Student: How can a nanobody grip a site that mixes aromatic rings, charged side chains and exposed backbone? The target is a DUF424 family protein from the DPANN group, possibly just one domain of it.

Target sequence: MVAVADKELIGKKFKFRNTDFFVNPRFYKGRSASEKEIIVLLKSAVSMNLVGAKSVACGKSSGAISDENILMISKKVPHAQAIVMQI

Starting nanobody: QVQLVQSGGGLVQAGGSLRLSCAASVRLDFNWLVGWYRQAPGKQRELVADIISETRIEYADSGKGRFTISRDNAKNTVYLQMNRLKPEDTAVYYCHAEHANRLDDDAWGQGTQVTVSS

Computed backbone of the complex, before any changes:
Amino acid sequence: MVAVADKELIGKKFKFRNTDFFVNPRFYKGRSASEKEIIVLLKSAVSMNLVGAKSVACGKSSGAISDENILMISKKVPHAQAIVMQI
Amino acid sequence: QVQLVQSGGGLVQAGGSLRLSCAASVRLDFNWLVGWYRQAPGKQRELVADIISETRIEYADSGKGRFTISRDNAKNTVYLQMNRLKPEDTAVYYCHAEHANRLDDDAWGQGTQVTVSS
Repeated sequence: MVAVADKELIGKKFKFRNTDFFVNPRFYKGRSASEKEIIVLLKSAVSMNLVGAKSVACGKSSGAISDENILMISKKVPHAQAIVMQI
Repeated sequence: QVQLVQSGGGLVQAGGSLRLSCAASVRLDFNWLVGWYRQAPGKQRELVADIISETRIEYADSGKGRFTISRDNAKNTVYLQMNRLKPEDTAVYYCHAEHANRLDDDAWGQGTQVTVSS
């Protein structure tokens, strides 16, 4: 499981579908990493949860995320999830 | 609402082992942080161990090297294996689940007493 969020979004809430979407710091908070480092990490991930334009773009670049995985939780903030099944 | 049902506590002699279990009413996928806390009489509830992700597991110093947290996604259950128990480990143990993206959707188990006699 790899959790990535754009730095400025961590700890924020967004109104979505009559509920709050929360970017839980305990889940996403970690060291800063470059876009290149994130893409490498995502290519080997079993599953991922990505929040924000930069983070989701890394997921698309890794090949794990397509448009049908992306949900706009606000006008400018995407959320994407994927599970990579391995035998 | 997530409901957590605990089992596995009891009375044990110092040096012994116990395995605590915590079954969830809903599937706990990879978006759920799970953990164990404890509260001794007259003390505040404190973290024992949590699983934030498969690669991010935290242990409190008090149980480090003696306690192992794990989760079985097929059985929807979280475990705490406690080895080399000490009288200082006597407390009520609580499991906890918290979601990555849902605010105020966390849950606590009912608590189970662990008593370690010297």

Tutor: It must cover the rings while giving buried polar groups partners to replace water. All structures and binding changes here are computed predictions, not observations. Numbering runs sequentially along each chain, and every mutation is in the nanobody.

Student: What does E54→Y do in CDR2?

Tutor: It is predicted to be tolerated, leaving the running best unchanged. The glutamate lies against target M1 and hydrogen-bonds to its backbone, while tyrosine makes no lasting contact. Binder R56 also loses its bond to target K29's backbone. These contacts appear dispensable.

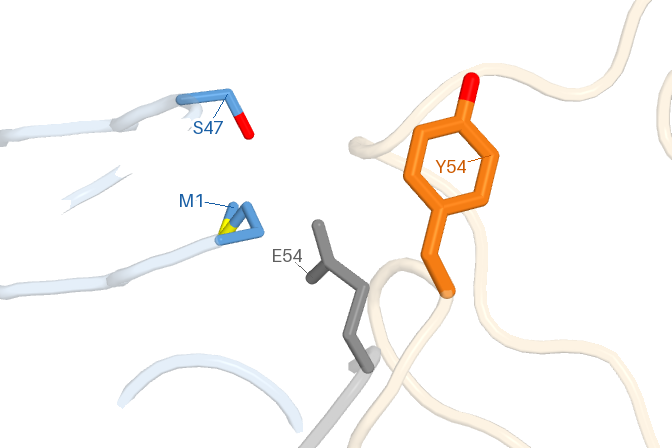
E54→Y near target M1 and S47, with the old side chain gray, the new one orange and target residues blue. Each close-up shows one of several predicted models, with close polar atoms joined by dashes; the text counts only contacts that most of the models share.

Student: And F30→S in CDR1?

Tutor: Predicted affinity increases, and this becomes the running best. Phenylalanine rests on target M1 and S47, whereas serine touches only M1. Perhaps a small polar group suits this spot better than a ring, though the contacts alone don't explain the gain.

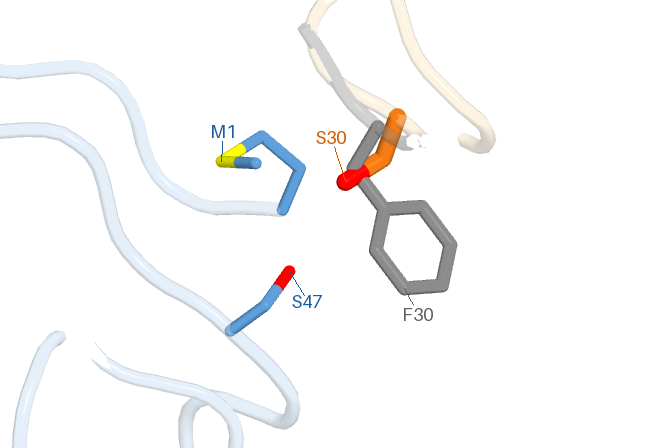
F30→S beside target M1 and S47.

Student: What about its neighbor, N31→Y?

Tutor: That variant is far inferior by the score. Asparagine hydrogen-bonds to target N49 and Q81. Tyrosine presses against both but bonds only to Q81, and binder S30 and L103 lose contact with target M1 and D20, respectively. A compact amide probably matches these two target amides better.

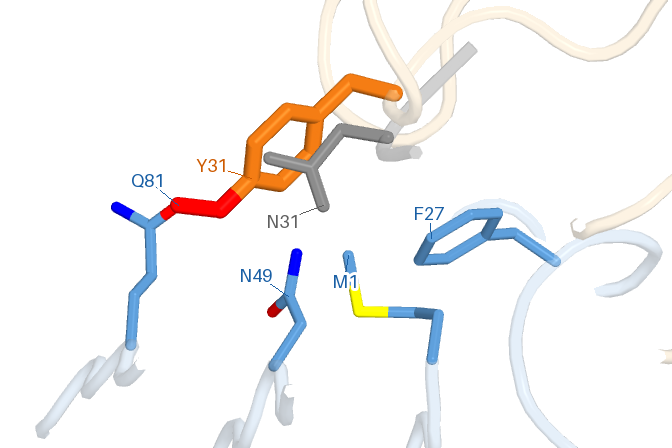
N31→Y with target M1, F27, N49 and Q81.

Student: How does N101→V fare in CDR3?

Tutor: Predicted affinity decreases sharply. Asparagine sits against target F21 and hydrogen-bonds to Y28, N49 and the backbone of F22. Valine touches F21 and Y28 and keeps the backbone-to-backbone pairing with F22, but its side chain cannot hydrogen-bond. It likely leaves polar groups covered without partners.

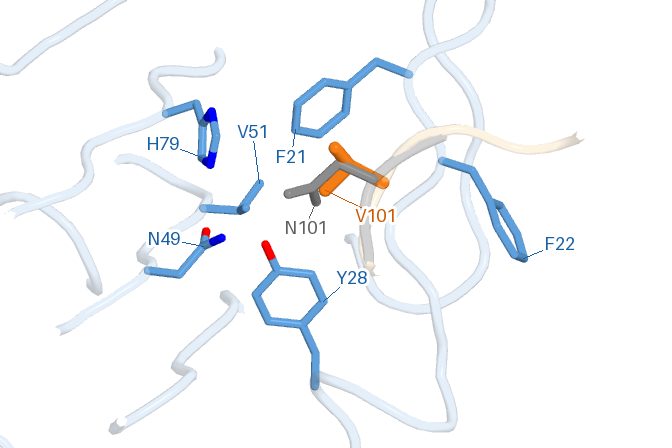
N101→V among target F21, F22, Y28, N49, V51 and H79.

Student: Suppose we combine I52→R/N101→L/R102→L, across CDR2 and CDR3?

Tutor: The combination is predicted to be severely damaging. L101 reaches target V23, Y28, V51, I73 and H79, but forfeits asparagine's side-chain bonds. The other two positions formerly just grazed the target; now R52 bonds to its F27 backbone and L102 meets its F21. Added contact apparently cannot replace the polar network, although no mutation is isolated here.

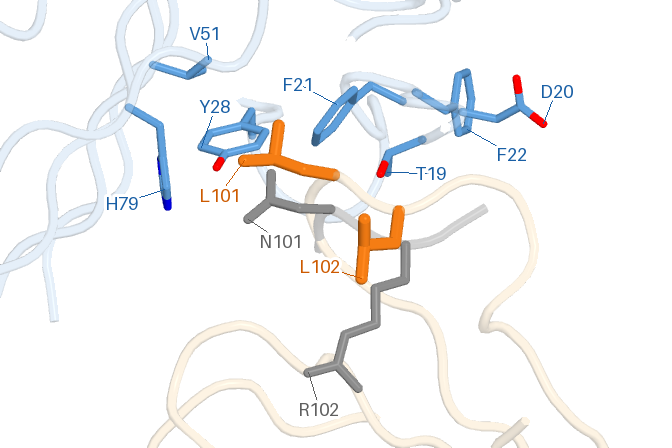
N101→L/R102→L with target T19, D20, F21, F22, Y28, V51 and H79.

Student: What happens with S30→R/L33→W/I52→F in CDR1 and CDR2?

Tutor: By the score it is greatly inferior, and no reliable binding arrangement emerges. In the running best, S30 touches target M1, while L33 lies on target R26 and F27, which I52 brushes. Three larger side chains may crowd this patch, but that remains a guess.

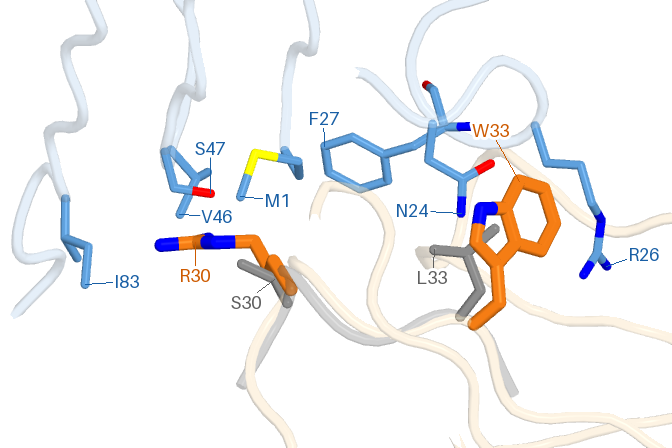
L33→W/S30→R, laid onto the earlier design's pose, with target M1, N24, R26, F27, V46, S47 and I83.

Student: And R56→Q/E98→Q/A100→S, in CDR2 and CDR3?

Tutor: Predicted affinity decreases. Q56 gives up arginine's bonds to the backbone of target R26, F27 and K29. Q98 loses glutamate's salt bridge to target R26 and hydrogen bond to N24. S100 still touches target F27, but neither it nor binder H99 retains a backbone bond to N24. The polar losses may add up, though their shares are unknown.

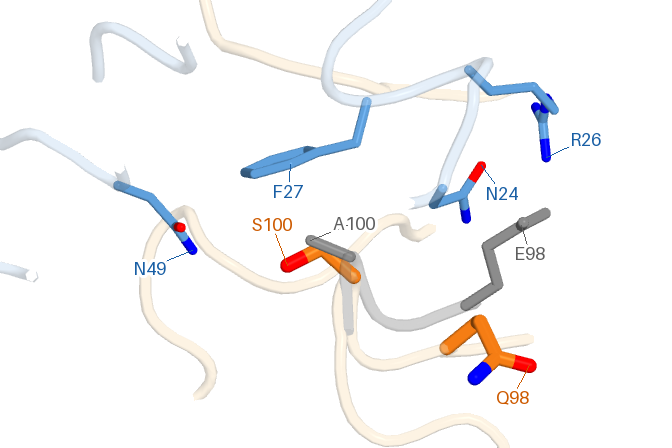
A100→S/E98→Q near target N24, R26, F27 and N49.

Student: What of S30→F/E54→Q/N101→W, one in each loop?

Tutor: Predicted affinity falls steeply, and the nanobody cannot be placed with confidence. The variant undoes the helpful serine and replaces both the glutamate beside target M1 and the well-connected asparagine. Tryptophan may be too bulky for that asparagine's niche, but it cannot be blamed alone.

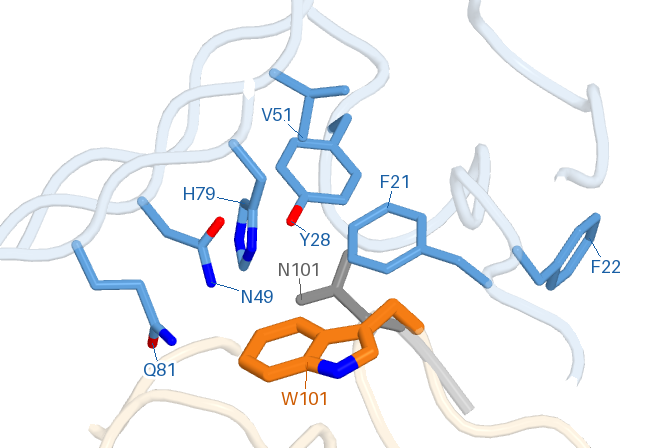
N101→W with target F21, F22, Y28, N49, V51, H79 and Q81.

Student: What does A100→M do in CDR3?

Tutor: It is predicted to be highly damaging. Methionine keeps alanine's backbone pairing with target N24 and its contact with F27, and extends to N49. Since binder N31 and N101 both bond to N49, the long side chain may intrude on their network.

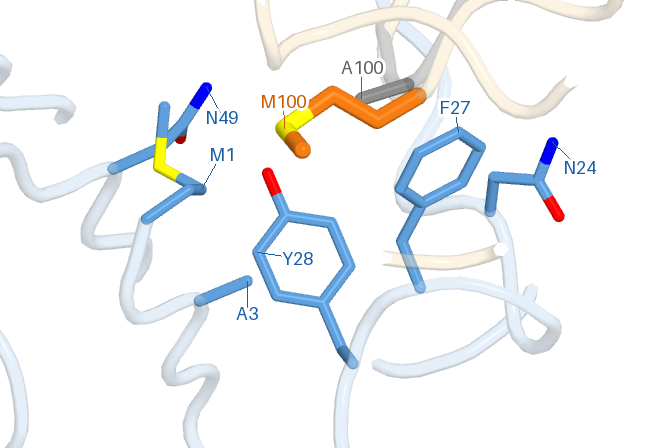
A100→M with target M1, A3, N24, F27, Y28 and N49.

Student: And A100→V?

Tutor: Predicted affinity is essentially unchanged, so alanine stays. Valine touches target F27 without reaching N49. The backbone bonds from binder positions 99 and 100 to target N24 disappear, while binder L103 gains one to D20 and I52 settles against F27. There seems to be room for a short branch.

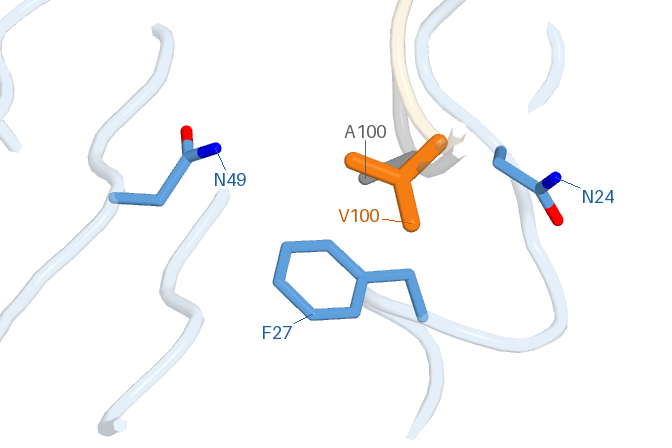
A100→V beside target N24, F27 and N49.

Student: How about D50→L/N101→D/R102→A, in CDR2 and CDR3?

Tutor: This variant is much inferior by the score and yields no trustworthy pose. Leucine cannot form D50's salt bridge with target R26. Aspartate resembles asparagine in shape but adds charge and lacks its hydrogen-bond donor. Either could matter, and removing the lightly engaged R102 cannot be judged separately.

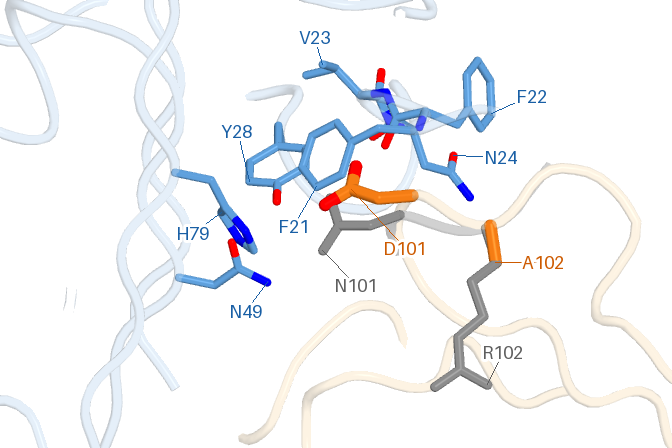
N101→D/R102→A, laid onto the earlier design's pose, with target F21, F22, V23, N24, Y28, N49 and H79.

Student: What does L103→P bring to CDR3?

Tutor: It is predicted to be advantageous and joins S30 in the running best. Proline touches target K13, D20 and F22 just as leucine does, and binder D104 even approaches the like-charged target D20. The contacts therefore don't explain the gain. Proline's ring may stiffen the loop in a suitable shape.

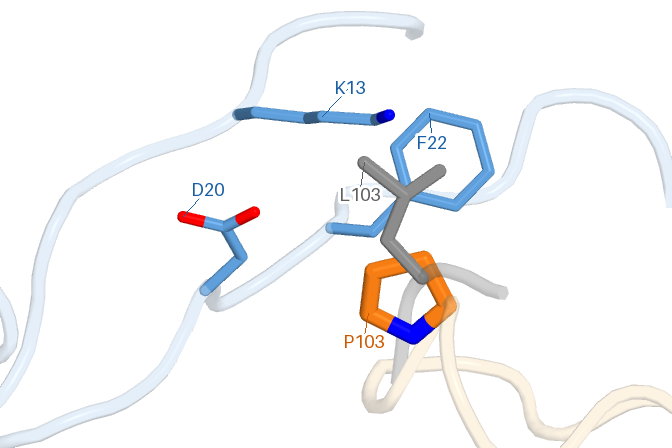
L103→P against target K13, D20 and F22.

Student: And D29→S/R102→Y/D104→A, in CDR1 and CDR3?

Tutor: The set is predicted to be tolerated, without displacing the running best. Position 29 has no stable contact either way. Y102 lies on target T19 and F21, where arginine only skims D20, and A104 removes the like-charge pairing with D20. Binder E54 loses target M1 and E98 its bond to N24, perhaps offsetting those gains.

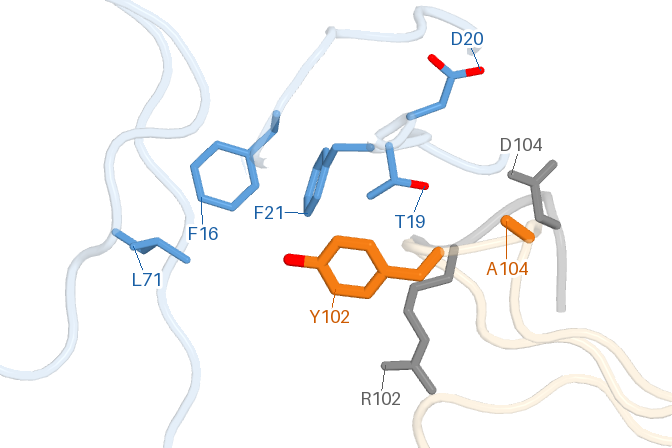
R102→Y/D104→A with target F16, T19, D20, F21 and L71.

Student: What about S30→N/E54→Q/R56→M, in CDR1 and CDR2?

Tutor: It is inferior by the score. N30 adds a hydrogen bond to target S47, but Q54 lets go of M1. M56 rests on target M1 instead of bonding to the backbone of R26, F27 and K29, and binder L33 leaves F27. Losing polar contact at 56 is a plausible but unisolated cause.

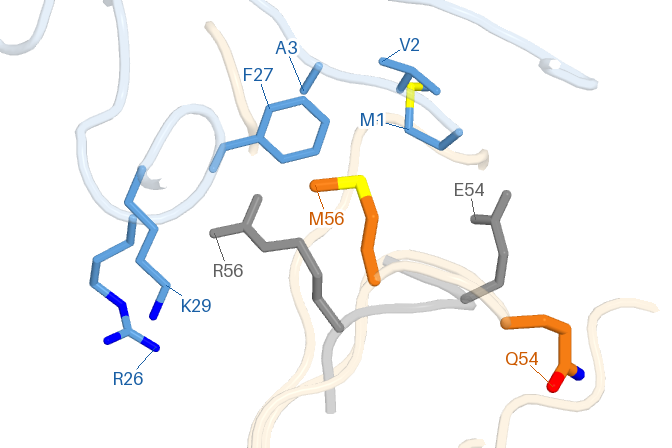
R56→M/E54→Q with target M1, V2, A3, R26, F27 and K29.

Student: How does S53→E fare in CDR2?

Tutor: Predicted affinity stays about level, so the running best stands. Glutamate lies against target M1, which serine hardly reaches, and binder E58 gains a salt bridge to target K29. Meanwhile binder E54 loses M1 and L33 loses F27, which looks like an even trade.

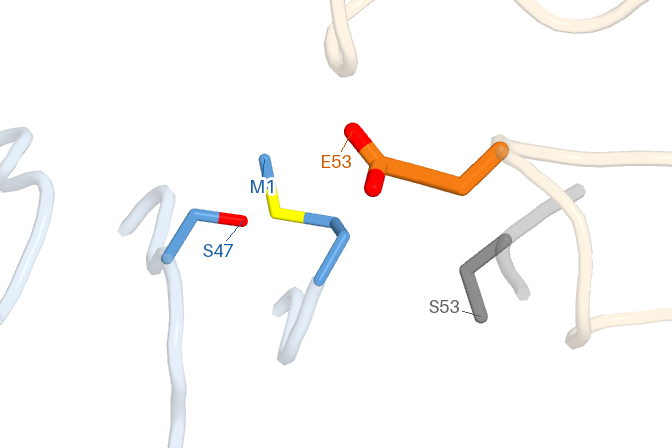
S53→E near target M1 and S47, with the old binder laid onto the new pose.

Student: And L33→I/S53→E/R56→N, in CDR1 and CDR2?

Tutor: This variant is superior by the score and becomes the running best. I33 keeps leucine's contacts with target R26 and F27, and E53 takes over binder E54's bond to the M1 backbone. N56 concentrates its hydrogen bonds on target R26, where arginine spans three residues. Binder D50, I52 and E58 close around R26, although E98's salt bridge to it disappears. Since S53→E alone is neutral, the gain probably needs at least one of the other mutations.

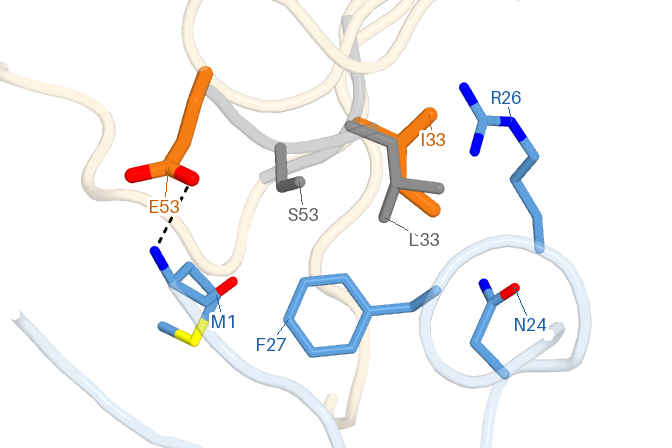
L33→I/S53→E with target M1, N24, R26 and F27.

Student: Which design is best overall, and what does this target want?

Tutor: That last variant, carrying F30→S/L33→I/S53→E/R56→N/L103→P. It is far superior to the start by the score, with a confidently predicted interface.

Final sequence: QVQLVQSGGGLVQAGGSLRLSCAASVRLDSNWIVGWYRQAPGKQRELVADIIEETNIEYADSGKGRFTISRDNAKNTVYLQMNRLKPEDTAVYYCHAEHANRPDDDAWGQGTQVTVSS

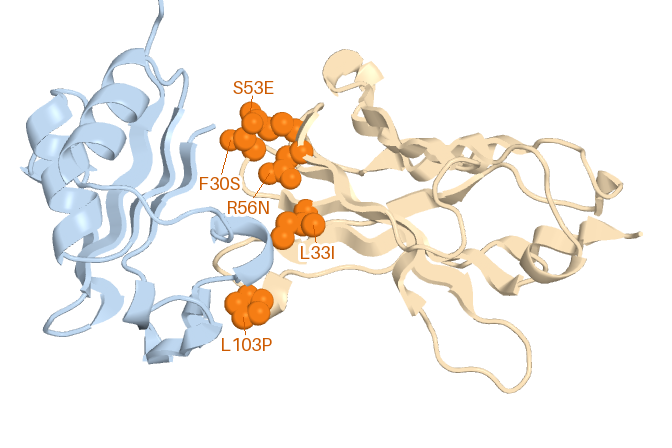
The final complex, with the target pale blue, the binder pale orange and side chains that differ from the start as orange spheres.

Tutor: The predictions favor compact amides at binder positions 31 and 101, with N31 bonding to target N49 and Q81, and N101 to Y28, N49 and the F22 backbone. Against target F27, position 100 suits alanine or valine. Serine is preferred to phenylalanine at 30, and proline to leucine at 103.

Around target R26 and F27, the favored design places aliphatic side chains at 33 and 52, an acid at 50 and a hydrogen-bonding residue at 56. Its glutamates at 53, 58 and 98 engage target M1, K29 and N24, respectively, though these roles are less firmly established.

The predictions argue against a bulky ring at 31, a long side chain at 100 and trading the hydrogen bonds at 101 for hydrophobic contact.